The target is an RNA-binding protein from the Terrabacteria group.

Target sequence: MDKLGKILPQVLRRQPGGGRLLGTQVAVAFRSIIGAEPARLCDEVELRSGTLLVTTSSPALAHQLRLDAETIVERLNGLDLGRRVRALRVRIGRSTVVD

Starting binder sequence: SPAERERRTFKGLLNFVRVFYFRAGAIVANGGSKDAVRALYEEYLAKLKELMGKVTLSDQKKNILLTILEEHVKIFTQ

Here is the predicted structure of the unmutated complex.
Amino acid sequence: MDKLGKILPQVLRRQPGGGRLLGTQVAVAFRSIIGAEPARLCDEVELRSGTLLVTTSSPALAHQLRLDAETIVERLNGLDLGRRVRALRVRIGRSTVVD
Amino acid sequence: SPAERERRTFKGLLNFVRVFYFRAGAIVANGGSKDAVRALYEEYLAKLKELMGKVTLSDQKKNILLTILEEHVKIFTQ
């Protein structure tokens, strides 16, 4: 288990869809770090090329996430999930989901 | 230190959850059913809960692990 754990992320990255899967794990961790209520306002969370892209329709949340970006990235990388996050980018968008 | 031990514990359990993904992927690659993947998920979920009950790990990290496992099974059963 322990030795496989250090090698497994590299194997996942080489498999089809493996990089997206590791990105999904980072996105789950991100939502947990910021809390359930802010996470509900994040319409999209995707890790692309080391940048965690967050889309929200809340300008207030976007501002707060940008202020906290360095801390959030540091906490994500401290979990050692197998993908390093270099930056957090926040985009303001609109939800198309009808309640 | 307790913090280092918790970090190592989290990493070990994360790797346990990642082994599920690898094994579930193998089931699908070999033509296995979605029900076989779900059965494997239930096995891993029960064991993960058992393991988490025996260690010191924050509620946030426990929730991350459980959520990751659930997201992994969804990849292969949707």

All structures and binding outcomes here are computed predictions, not measurements.

## Variant 1: Val19 and Ile64

My read on mutating binder Val19 to Leu and Ile64 to Leu is a predicted loss in affinity. In the starting design, Ile64 rests against target Ala29 and Ser32, while Val19 has no stable contact. The variant cannot be placed reliably on the target. Leucine's different branching may fit poorly, but neither mutation is tested alone. The starting design remains the current lead.

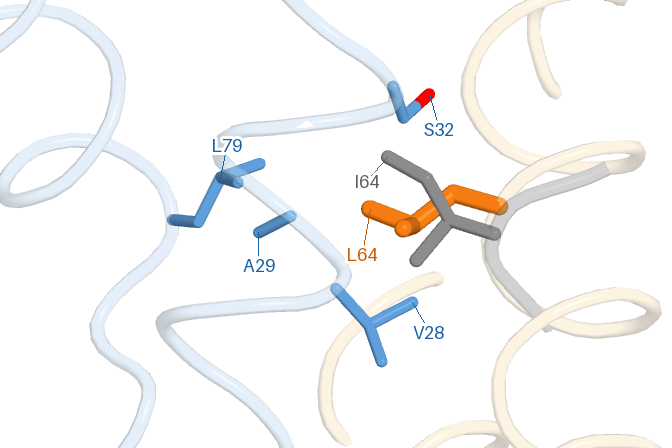
Ile64 to Leu, with the old side chain gray, the new one orange, and target Val28, Ala29, Ser32 and Leu79 blue. Throughout, dashed lines are the polar contacts of just the one model drawn; the text counts only contacts that most of the models share.

## Variant 2: Arg23

According to the structural model, Arg23 to Ala leaves binding about the same. Neither side chain at this helix 1 position engages the target consistently. The binder shifts and its Tyr21 loses contact with target Leu12, at no evident cost. The mutation is not kept.

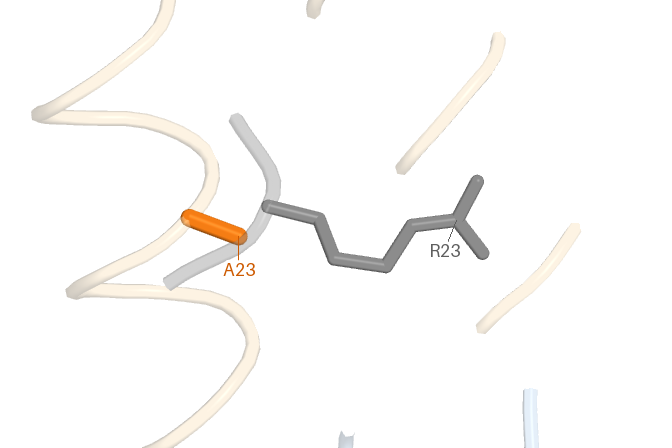
Arg23 to Ala, with no target residue close enough to draw.

## Variant 3: Lys11 and Gln60

With Lys11 to Arg and Gln60 to Ala, the binder is expected to bind less avidly. Lys11 forms a salt bridge with target Asp80, and Gln60 hydrogen-bonds to target Arg75 and the Ser32 backbone. The variant has no dependable bound arrangement. Arginine preserves the charge while alanine cannot make those hydrogen bonds, but either change could be responsible. Both are dropped.

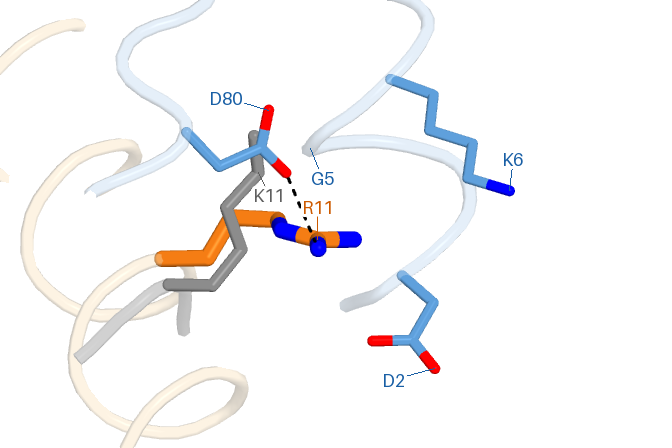
Lys11 to Arg, near target Asp2, Gly5, Lys6 and Asp80.

## Variant 4: Tyr21 and Lys61

Consider Tyr21 to Phe with Lys61 to Gln. Relative to the current lead, predicted affinity is lowered. Tyr21 lies against target Leu12 and Leu21, and Lys61 grazes target Leu79. The pair removes a hydroxyl and a positive charge, but the resulting complex is too uncertain to show which matters. The lead stands.

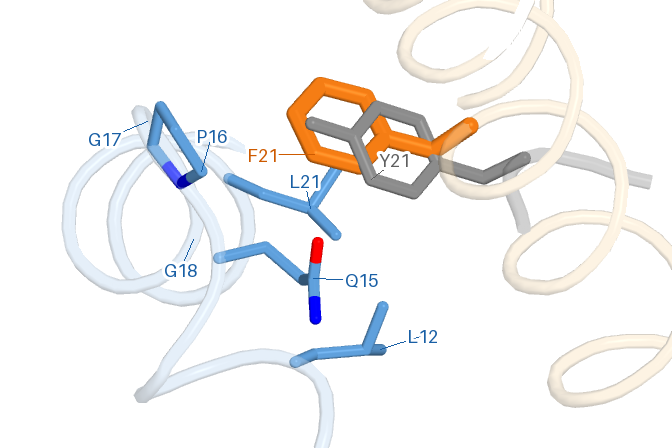
Tyr21 to Phe, with target residues including Leu12, Gly17 and Leu21.

## Variant 5: Ala36

For Ala36 to Glu, my read of the prediction is probably no real difference. This helix 2 position has no lasting target contact before or after, so the added charge presumably faces solvent. Binder Tyr21 trades contact with target Leu12 for a hydrogen bond to the target's Gly17 backbone. Ala36 stays.

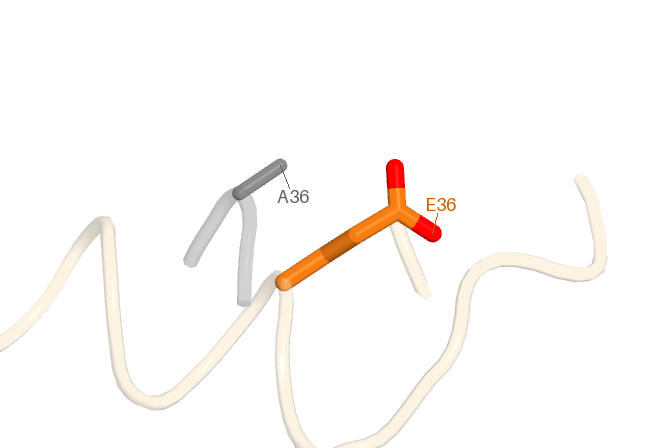
Ala36 to Glu, with no target residue within drawing range.

## Variant 6: Leu14 and Asn15

In the model, Leu14 to Phe with Asn15 to Ser leaves binding essentially unaffected. Phe14 keeps leucine's contact with target Leu81 and also reaches Gln25, while Ser15 loses asparagine's faint touch on target Gly5 and Leu8. Binder Tyr21 also meets target Gln15. The mutations may be individually neutral or may cancel out; neither is kept.

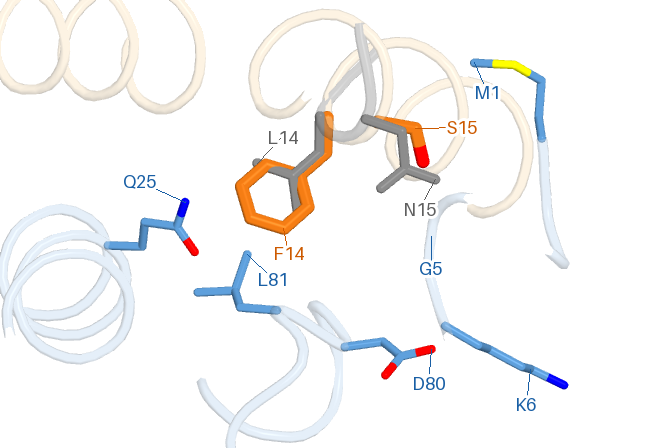
Leu14 to Phe and Asn15 to Ser, with target residues including Gly5, Gln25 and Leu81.

## Variant 7: Arg18

With Arg18 to Gln, the binder is predicted to bind far more avidly. Arg18, on helix 1, contacts target Leu8 and Leu81 and hydrogen-bonds to Gln25 and the Leu81 backbone. Gln18 keeps a hydrogen bond to target Gln25 and nestles against that residue and Leu21.

Contacts are lost elsewhere, including binder His72's hydrogen bond to target Gln25, so contacts alone do not explain the gain. A shorter, neutral amide may suit this leucine-rich patch better than a charge that is costly to shield from water. This variant becomes the current lead.

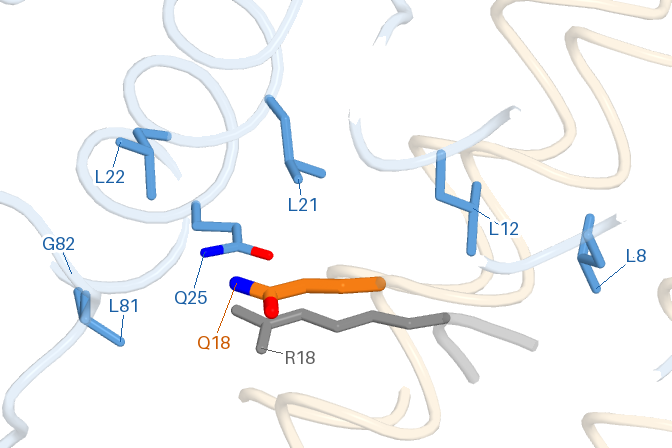
Arg18 to Gln, with target residues including Leu8, Leu21, Gln25 and Leu81.

## Variant 8: Leu14

Take Leu14 to His. Against the current lead, which now carries Gln18, computed affinity is about level. His14 still touches target Leu81 and adds a hydrogen bond to Gln25. Other contacts appear, while binder Gln18 loses its packing against target Gln25. The new hydrogen bond may only repay the cost of taking histidine out of water. Leu14 stays.

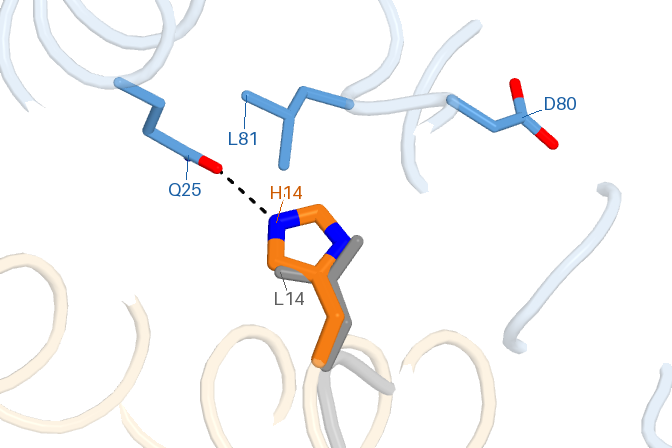
Leu14 to His near target Gln25, Asp80 and Leu81, with the old binder laid onto the new pose.

## Variant 9: Lys61

My read on Lys61 to Gln by itself is a predicted loss in affinity. In the current lead, Lys61 on helix 3 leans against target Leu79. Glutamine loses that contact, although binder Gln60 regains one with target Ser32. Lysine's long hydrocarbon stem probably helps cover the leucine, a reminder that charged residues also provide packing. Lys61 is retained.

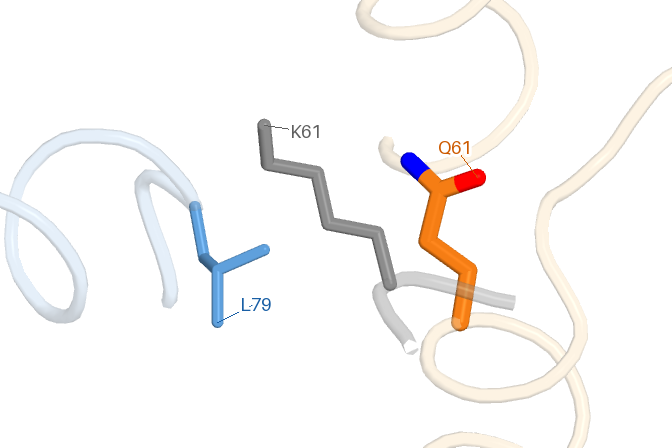
Lys61 to Gln, beside target Leu79.

## Variant 10: Ala26

According to the model, Ala26 to Val decreases binding. Neither residue holds a target contact, so the interface offers no explanation. Valine branches close to the backbone and is less comfortable in helices, which might unsettle helix 1. The lead is unchanged.

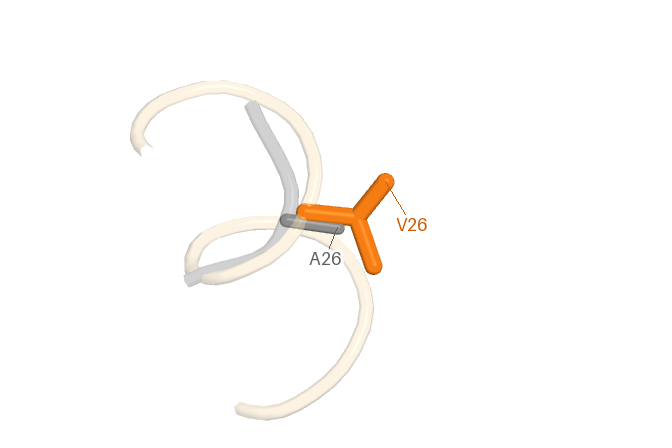
Ala26 to Val, with the old binder laid onto the new pose and no target residue near enough to draw.

## Variant 11: Phe22 and Ile68

With Phe22 to Trp and Ile68 to Leu, the binder is expected to bind far less avidly. Phe22 touches target Leu12, Gln15 and Leu21; tryptophan loses Leu21. Leu68 keeps isoleucine's contacts with target Gln25 and Val28 and adds Thr24. Shape may matter as much as hydrophobicity here, though the two effects cannot be separated. Both mutations are discarded.

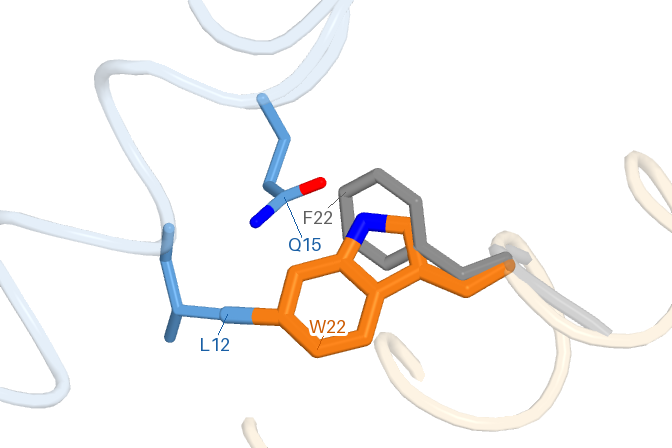
Phe22 to Trp near target Leu12 and Gln15, with the old binder laid onto the new pose.

## Variant 12: Tyr21 and Lys61

Consider Tyr21 to His with Lys61 to Glu. Modelled affinity falls below that of the current lead. His21 retains contact with target Leu21 and adds Leu12, but Glu61 lets go of target Leu79. That echoes Lys61 to Gln, although histidine may contribute too. Neither mutation is carried forward.

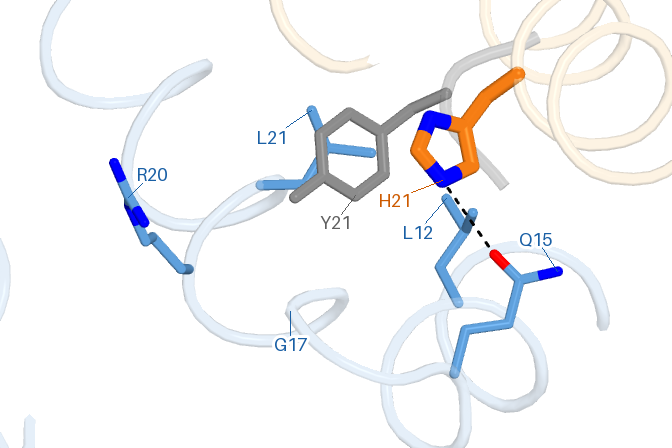
Tyr21 to His, with target residues including Leu12, Gly17 and Leu21.

## Variant 13: Leu14

For Leu14 to Arg, my read is a large predicted loss in affinity. Leu14 sits against target Leu81, and with arginine no convincing complex emerges. Histidine is tolerated here, as is phenylalanine alongside Ser15, so the likely problem is a long, charged side chain against a nonpolar surface. Leu14 remains.

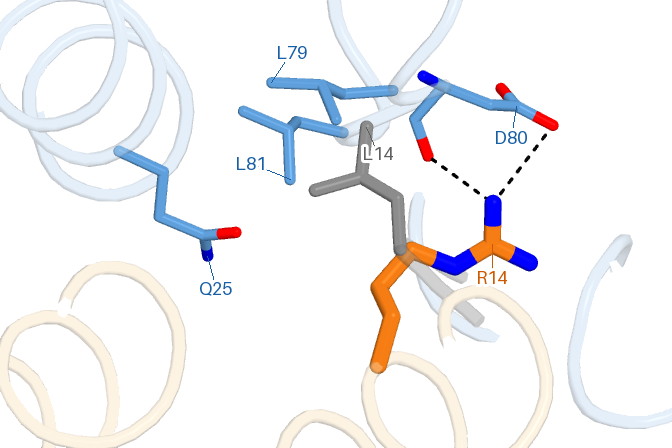
Leu14 to Arg, near target Gln25, Leu79, Asp80 and Leu81.

## Variant 14: Gln60 and His72

The structural model indicates that Gln60 to Glu with His72 to Phe greatly increases binding. Gln60 only brushes target Ser32, Ile33 and Arg75 in the current lead, whereas Glu60 forms a salt bridge with Arg75. Farther along helix 3, Phe72 extends histidine's contact with target Leu21 to Thr24 and Gln25.

Binder Ile75 also reaches target Arg20, while binder Gln18 and Ile64 lose some packing. Charge pairing and broader nonpolar coverage could both help, and neither can claim the credit alone. This variant becomes the current lead.

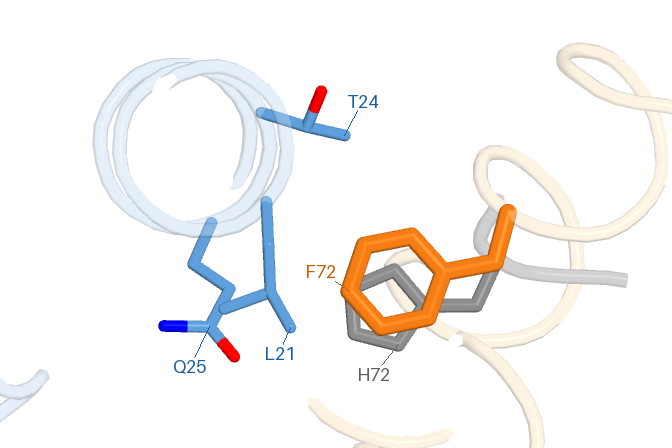
His72 to Phe, beside target Leu21, Thr24 and Gln25.

## Variant 15: Ile68

With Ile68 to Asn, the binder is predicted to hold the target far less tightly. Both side chains contact target Gln25 and Val28, so the partners do not explain the drop. Chemistry may: a polar amide replaces hydrocarbon beside the valine and gains no hydrogen bond to the target in return. Ile68 stays.

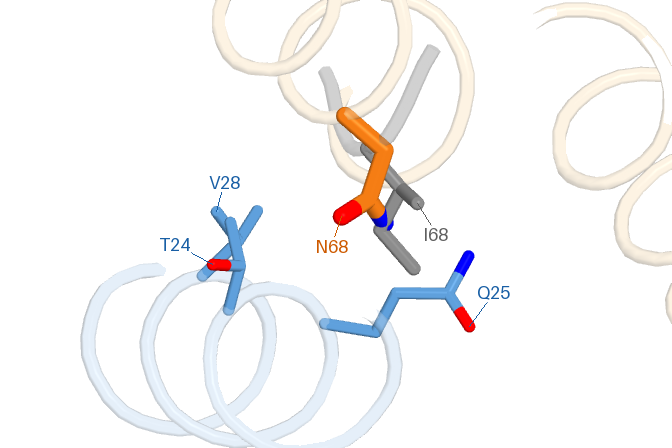
Ile68 to Asn, beside target Thr24, Gln25 and Val28.

## Variant 16: Phe22 and Thr67

Take Phe22 to Glu with Thr67 to Phe. Relative to the current lead, predicted affinity is sharply lowered. Phe22 covers target Leu12, Gln15 and Leu21, and Thr67 meets target Val28. The variant's position on the target is unresolved. Charge among the leucines, crowding at the valine, or both could be the cause. The lead stands.

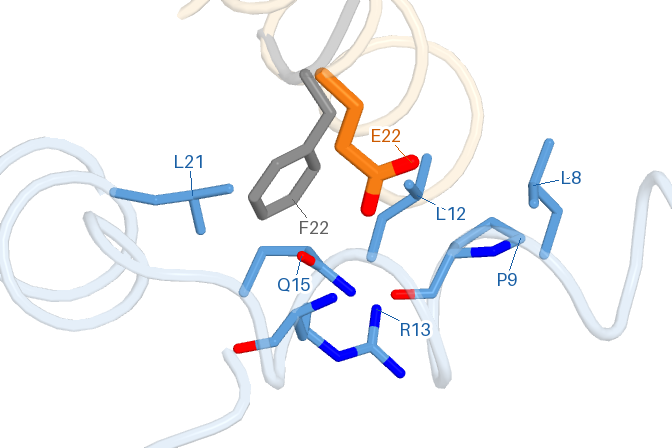
Phe22 to Glu, with the variant laid onto the earlier pose and target residues including Leu12, Gln15 and Leu21.

## Variant 17: Tyr21

My read on Tyr21 to Val is a steep drop in predicted affinity. Tyr21 hydrogen-bonds to the target's Gly17 backbone and rests on Leu21, whereas valine only skims target Leu12 and Leu21. Binder Gln18 and Phe22 also lose target Leu21, and binder Ile75 loses target Arg20. Valine seems too short to anchor this region, and Tyr21 is retained.

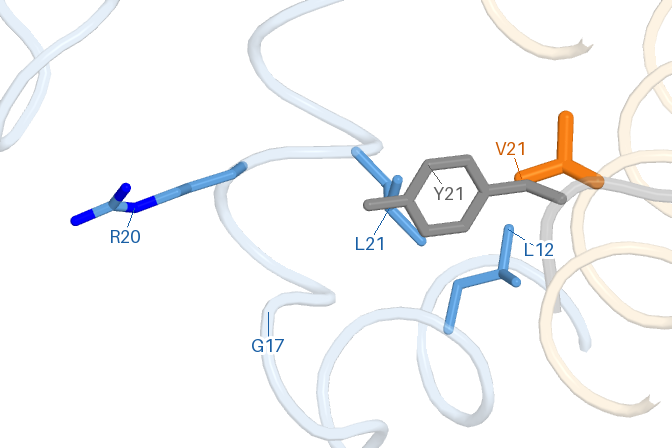
Tyr21 to Val, near target Leu12, Gly17, Arg20 and Leu21.

## The final design

The best design overall is variant 14, carrying Arg18 to Gln, Gln60 to Glu and His72 to Phe. It is predicted to bind far better than the start, with a confidently modelled interface.

Final binder sequence: SPAERERRTFKGLLNFVQVFYFRAGAIVANGGSKDAVRALYEEYLAKLKELMGKVTLSDEKKNILLTILEEFVKIFTQ

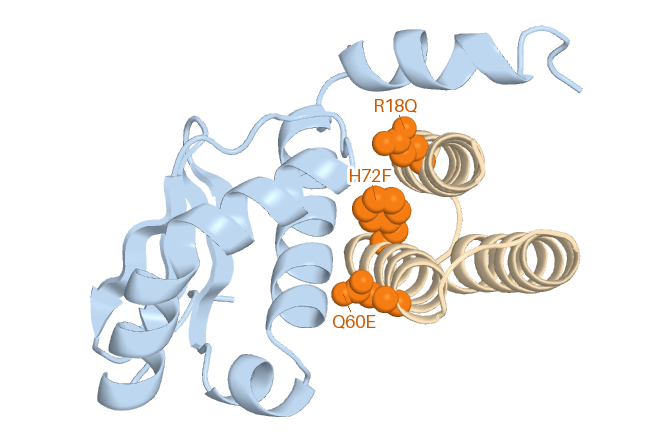
The final complex, with the target pale blue, the binder pale orange, and side chains that differ from the start as orange spheres.

The predictions favor a binder that covers the target's nonpolar surface with helices 1 and 3. Binder Phe10, Leu14 and Lys61 cover the patch formed by target Leu79 and Leu81. Aromatic side chains at binder positions 21, 22 and 72 gather around target Leu21, while binder Ile64, Thr67 and Ile68 follow the target helix from Gln25 to Ser32.

Polar groups are favored where they have partners. The clearest case is neutral Gln18, hydrogen-bonded to target Gln25. Binder Tyr21 reaches the target's Gly17 backbone, and binder Lys11 and Glu60 pair with target Asp80 and Arg75, respectively, although the benefit of Glu60 is seen only together with Phe72.

In the binder, the predictions argue against arginine at 14 or 18, a short side chain like valine at 21, a polar one like asparagine at 68, valine at 26, and giving up the lysine at 61. They favor matching shape and polarity over simply adding contacts.